# Designing a minibinder against PilM

The target is the PilM protein from Pusillimonas.

Target sequence: MPVFFLVLLIVMTIQDKVYEVGRSTQALNKEAHARTLGSDLLVVRNALAAYRRDNPAELGTVDLAALGLPNWFTPSAQLHALIDSTNAYVYYTPRDDKPDLMAILGTAVPASAGVARNGQLQSPHSLFSIPLPAAIPNGSIVLML

Starting binder: NSFLKKIEFLLIEILIIFYDMDRKIKKAQEKFKRKLERNQKNGGKRNREKKIEKIVKEFEKAVIKIIIETINKLIKPLISFFFD

Every structure and outcome here is a computed prediction, and none comes from an assay.

## Candidate 1

Ile7→Phe + Phe32→Tyr + Gly44→Glu left predicted binding essentially unchanged. In helix 1, Phe7 reached PilM's Pro2, while Tyr32 gave up the old packing against PilM's Thr25 and Leu28. Glu44, in the loop, found no lasting partner. Gains and losses may have cancelled, and the starting design remained the parent.

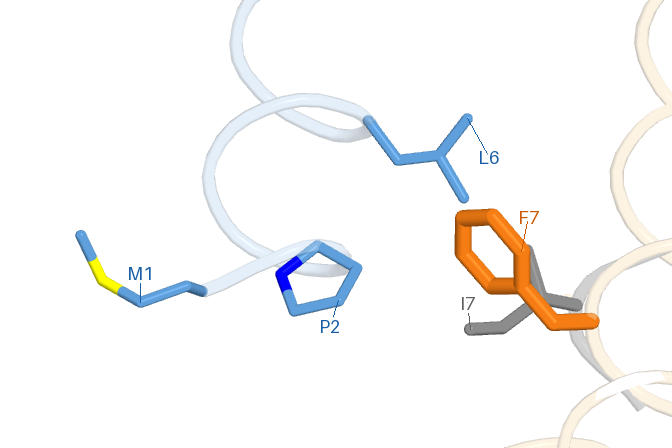
Ile7→Phe near PilM's Met1, Pro2 and Leu6, with the old side chain gray, the new one orange and target residues blue. Dashes in these pictures mark polar contacts in a single prediction; the description keeps to bonds found in a majority of the models.

## Candidate 2

Glu49→Arg reduced predicted binding. This helix 2 position traded its hydrogen bond to PilM's His33 for a salt bridge with PilM's Asp40 and contacts with Thr36 and Thr74. The binder moved and lost some helix 1 packing, perhaps because its hold on His33 had loosened. The parent stayed.

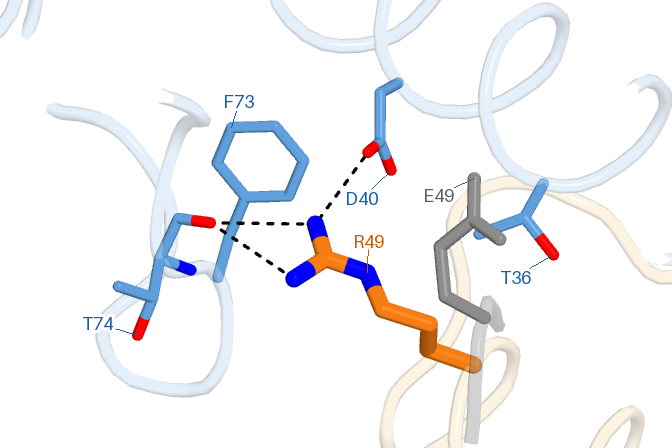
Glu49→Arg near PilM's Thr36, Asp40 and Thr74, with the old binder overlaid on the new pose.

## Candidate 3

With Gln40→Asp, computed binding went down. The helix 1 glutamine had hydrogen-bonded to the backbone of PilM's Arg35 and Thr36. Aspartate, shorter and lacking an amide donor, kept no stable contact and was dropped.

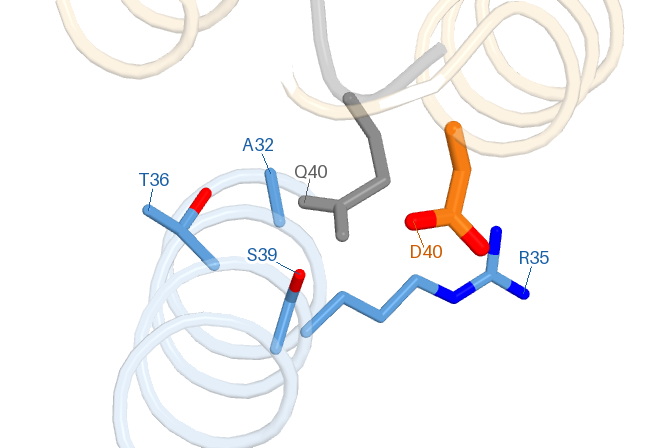
Gln40→Asp near PilM's Arg35 and Thr36.

## Candidate 4

Asp22→Gln weakened the modelled interaction sharply, leaving no reliable placement for the binder. Asp22, in helix 1, had formed a salt bridge with PilM's Lys17. Neutral glutamine cannot do that, which suggests the charge pair was an anchor. Aspartate stayed.

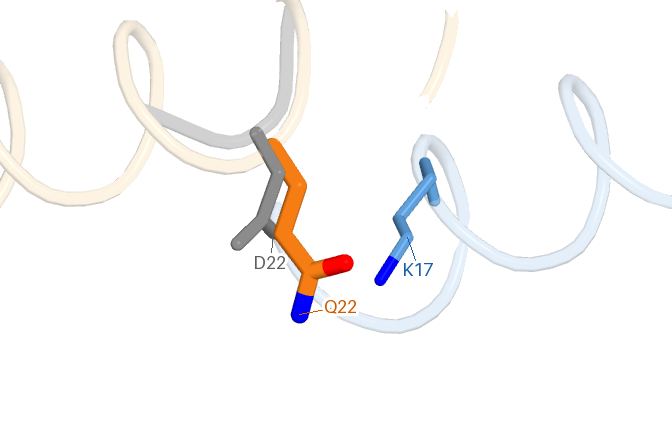
Asp22→Gln beside PilM's Lys17.

## Candidate 5

Lys26→Asp + Glu53→Asp + Phe82→Leu improved predicted binding. Asp26, in helix 1, replaced a positive charge with a negative one just within reach of PilM's Lys17. In helix 2, Asp53 gained a hydrogen bond to PilM's His33, and Leu82 kept the contact with PilM's Val3. Any of them could have helped, and all were carried into the new parent.

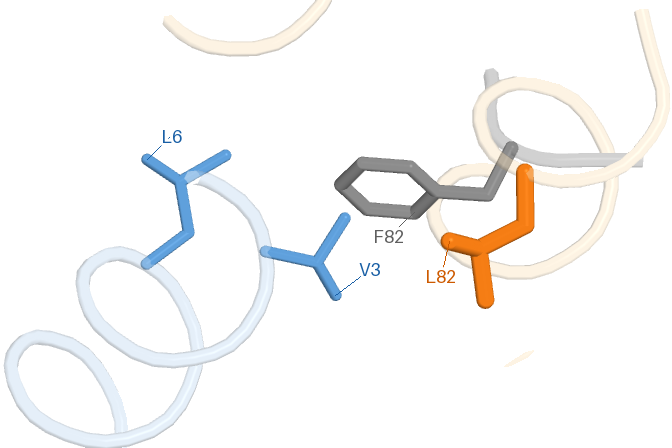
Phe82→Leu near PilM's Val3 and Leu6.

## Candidate 6

Glu49→Arg, tried on this parent, made the modelled interaction stronger and was kept. Glu49 now only rested against PilM's His33, and arginine exchanged that for a salt bridge with PilM's Asp40. The same change had hurt in candidate 2. Plausibly, the binder's Asp53 had since taken over the hydrogen bond to His33, freeing position 49.

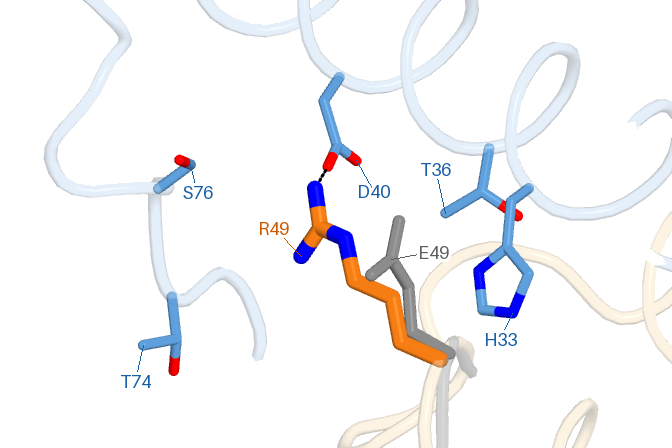
Glu49→Arg near PilM's His33, Thr36 and Asp40.

## Candidate 7

Computed binding went up with Phe9→Gly + Gly44→Glu + Phe59→His, which became the parent. Positions 9 (helix 1) and 44 (loop) had no lasting target contact before or after. In helix 2, Phe59 had lain against PilM's Val21 and Thr25, and histidine kept the Thr25 contact while adding a hydrogen bond to it. A polar ring suits a threonine hydroxyl, though this change was never tested alone.

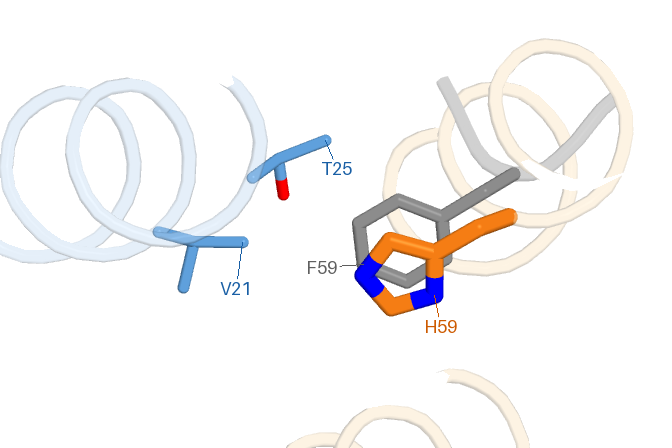
Phe59→His near PilM's Val21 and Thr25.

## Candidate 8

Phe18→Ala + Phe32→Tyr + Leu36→Arg greatly reduced predicted binding, and no dependable complex emerged. In the parent's helix 1, Phe18 covered PilM's Ile10, Thr13 and Ile14, while the other two positions met PilM's Leu28. Tyr32 had been tolerated in candidate 1, so the tiny alanine and charged arginine were likelier causes. None was kept.

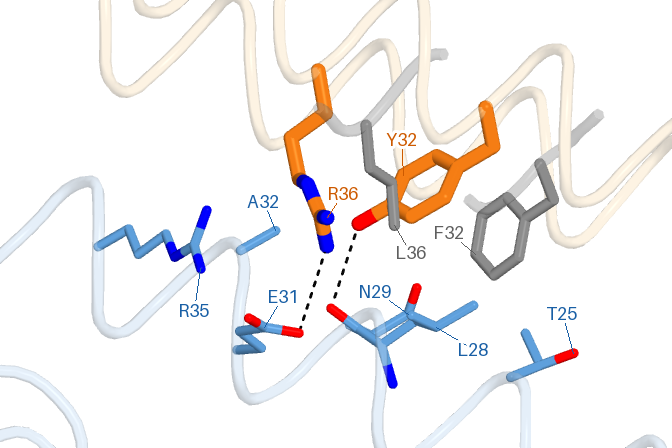
Leu36→Arg and Phe32→Tyr near PilM's Thr25, Leu28 and Ala32.

## Candidate 9

After Phe18→Leu + Lys33→Ile + Arg49→His, computed binding held about level, so the parent stayed. Leu18 covered the same PilM patch as phenylalanine, and Ile33, also in helix 1, still met PilM's Leu28. His49 replaced the salt bridge with hydrogen bonds to PilM's His33 and Asp40, apparently a fair exchange.

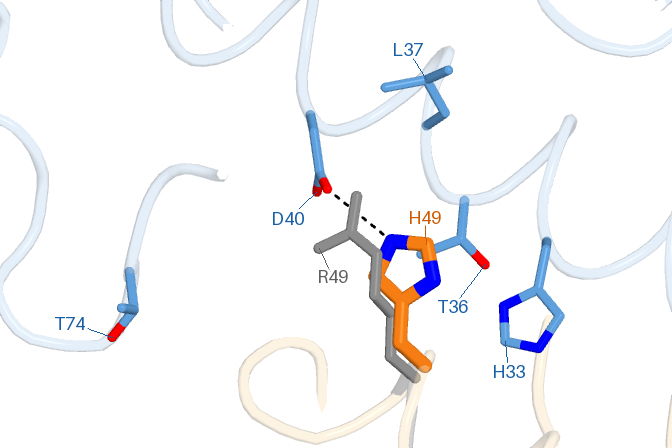
Arg49→His near PilM's His33, Thr36 and Asp40.

## Candidate 10

The modelled interaction got weaker with Ile67→Glu, which was discarded. This helix 2 isoleucine had only grazed PilM's Ile14 and Val18. Glutamate touched them more, but putting a charge against nonpolar side chains probably carried a cost. The binder's Ile71 also lost contact with PilM's Ile14.

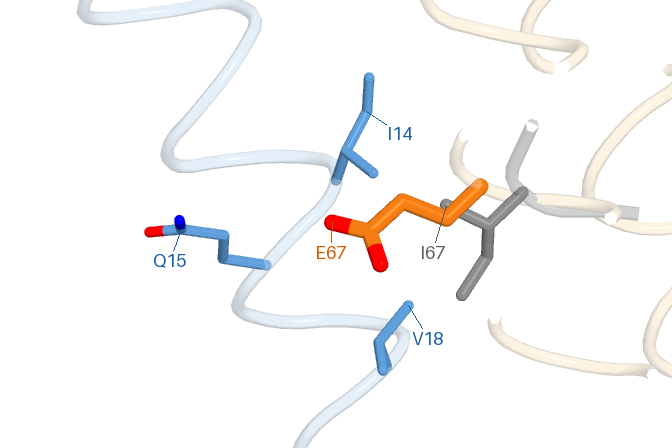
Ile67→Glu near PilM's Ile14 and Val18.

## Candidate 11

Leu36→Phe + Arg46→Met + Leu78→Gly sent computed binding far down. The bulkier Phe36 left PilM's Leu28 for Ala32 and Arg35, and Met46, in the loop, nearly let go of PilM's Trp72. Gly78, in helix 2, had no side chain to cover PilM's Ile10. Each loss could have contributed, and the parent stood.

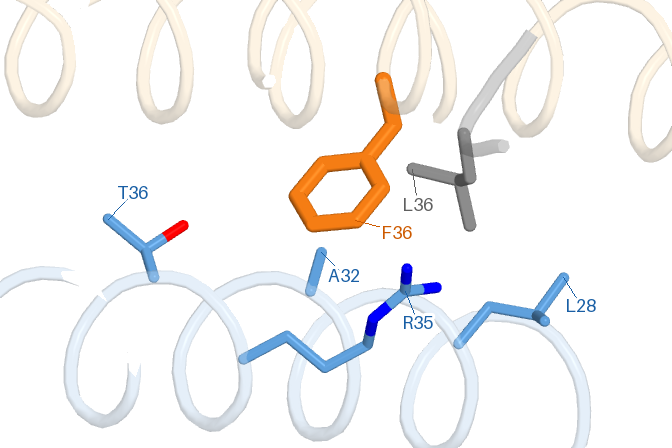
Leu36→Phe near PilM's Leu28, Ala32 and Arg35.

## Candidate 12

Phe81→Tyr made no real difference to predicted binding and was not adopted. Either ring, near the end of helix 2, rested against PilM's Val3, so the added hydroxyl seemed to matter little.

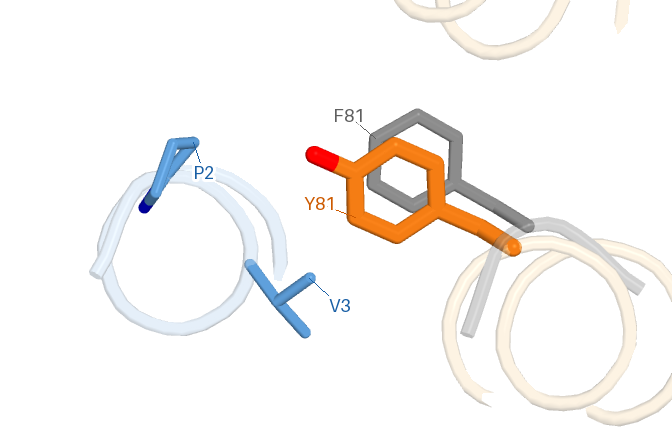
Phe81→Tyr near PilM's Pro2 and Val3.

## Candidate 13

Predicted binding was much reduced by Lys45→Glu + Arg49→His + Ile52→Ala. Glu45, in the loop, still touched PilM's Trp72 but brought a like charge close to PilM's Asp40. Ala52 lost isoleucine's helix 2 packing against PilM's Ala32 and His33. His49 formed none of the hydrogen bonds seen in candidate 9, perhaps because its neighbours had changed. The set was rejected.

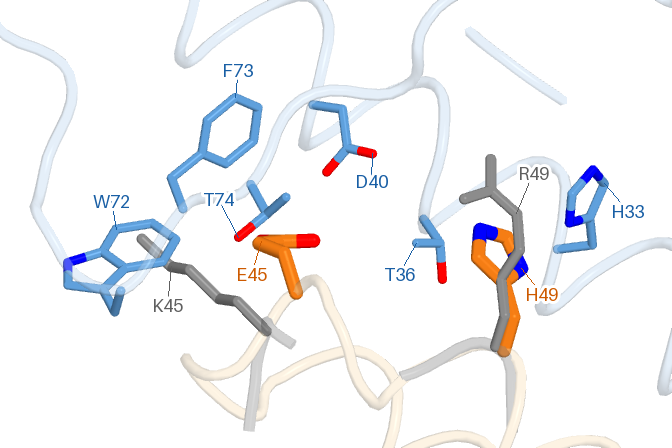
Lys45→Glu and Arg49→His near PilM's His33, Asp40 and Trp72, with the old binder overlaid on the new pose.

## Candidate 14

Ile14→Leu + Gln29→Arg + Arg46→Tyr left the modelled interaction far weaker than the parent's and went no further. In helix 1, Leu14 still met PilM's Ile10, and Arg29 turned a glancing contact into a hydrogen bond with PilM's Ser24. Tyr46 only skimmed PilM's Trp72. The binder repositioned, pulling its Phe18 off PilM's Ile10 and Thr13, which may have outweighed the new bond.

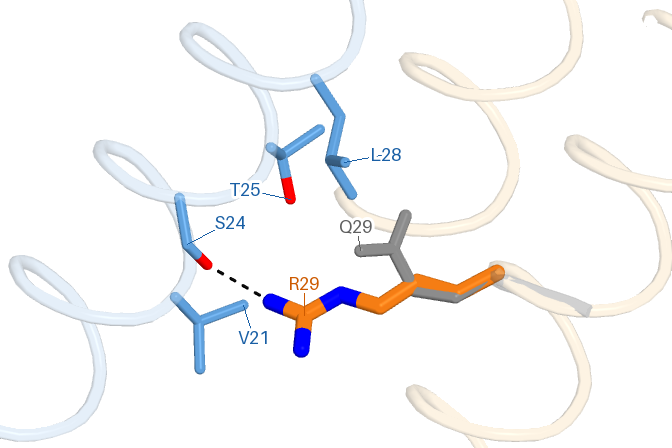
Gln29→Arg near PilM's Ser24 and Leu28, with the old binder overlaid on the new pose.

## Candidate 15

With Phe18→Leu + Ile25→Tyr + Gln40→Asn, all in helix 1, computed binding fell steeply. Tyr25 left PilM's Lys17 to hydrogen-bond with Ser24 and Thr25, and the shorter Asn40 lost PilM's Arg35. Leu18, adequate in candidate 9, now just brushed PilM's Ile14 as the binder moved. The large tyrosine may have displaced the helix. The parent was retained.

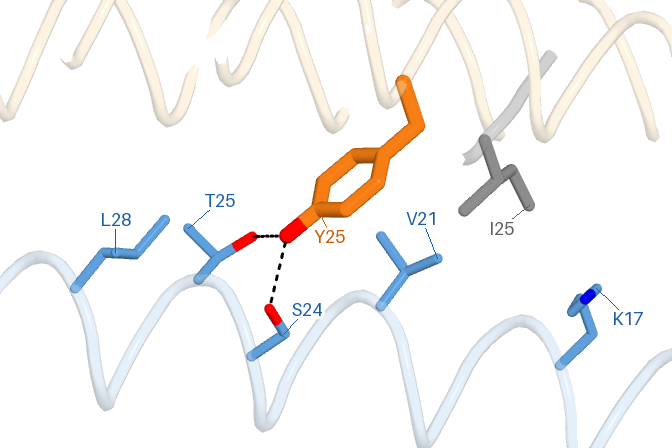
Ile25→Tyr near PilM's Lys17, Val21, Ser24 and Thr25.

## Candidate 16

Met21→Trp + Arg46→Trp + Arg48→Lys reduced predicted binding and was set aside. In helix 1, Trp21 extended methionine's contact with PilM's Lys17 to Val18 and Val21. However, Trp46 lost PilM's Trp72, and Lys48, in helix 2, lost PilM's Thr36. The binder also slid partly off PilM's Ile10, so the extra bulk may have fitted poorly.

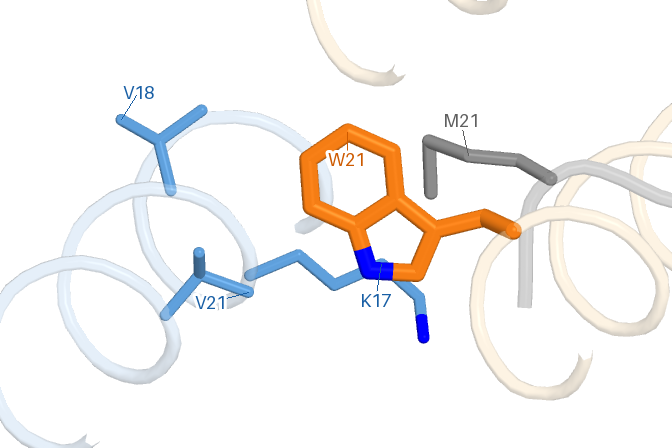
Met21→Trp near PilM's Lys17, Val18 and Val21.

## Candidate 17

For Ile25→Arg + Lys45→Glu + Leu82→Met, the modelled interaction was much weaker. Arg25 gained a salt bridge with PilM's Glu20 but put a positive charge beside PilM's Lys17, where isoleucine had packed. Glu45 still touched PilM's Trp72, and Met82 moved from PilM's Val3 to Val7. Repulsion may have helped dislodge the binder, whose Phe18 again left PilM's Ile10 and Thr13. The parent stayed.

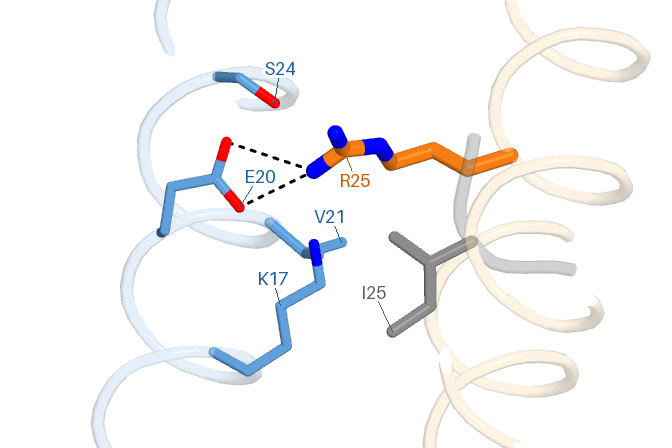
Ile25→Arg near PilM's Lys17 and Glu20.

## The final design and what PilM wants

Candidate 7 was the best overall, with a confidently modelled interface and predicted binding far above the start. It carried Phe9→Gly + Lys26→Asp + Gly44→Glu + Glu49→Arg + Glu53→Asp + Phe59→His + Phe82→Leu.

Final binder: NSFLKKIEGLLIEILIIFYDMDRKIDKAQEKFKRKLERNQKNGEKRNRRKKIDKIVKEHEKAVIKIIIETINKLIKPLISFLFD

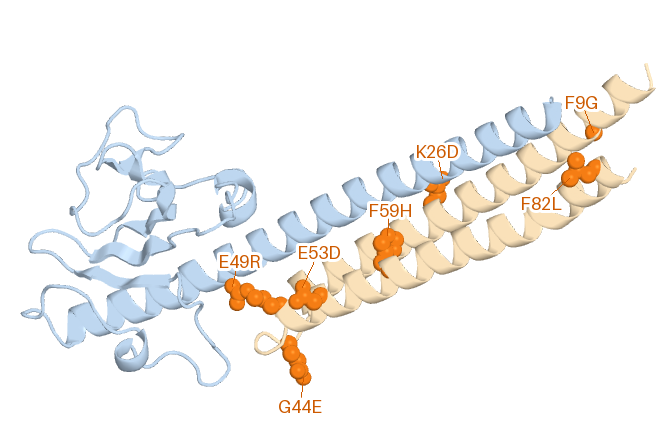
The final complex, with PilM pale blue, the binder pale orange and side chains that differ from the start as orange spheres.

The predictions favor nonpolar cover along PilM's helix from Val3 to Ile14, supplied by binder positions 10, 14, 18, 71, 74, 78, 81 and 82. Farther along, they favor keeping the binder's Met21 and Ile25 against PilM's Lys17, Phe32 and Leu36 against Leu28, and Ile52 against Ala32 and His33.

Among polar contacts, single changes best support the binder's Asp22 opposite PilM's Lys17, Gln40 beside Arg35, and Arg49 opposite Asp40, the last only in a parent that already had Asp53 bonding to His33. Evidence for the binder's His59 at PilM's Thr25, and for Lys45 and Arg46 at Trp72, comes from combined changes and is less certain.

The predictions argue against neutralizing position 22, shortening position 40 or placing a charge at 67. More tentatively, they disfavor alanine or glycine at packing positions, bulky residues at 21 and 25, and like charges near PilM's Lys17 or Asp40. New contacts generally failed to pay when helix 1 slipped from its original packing.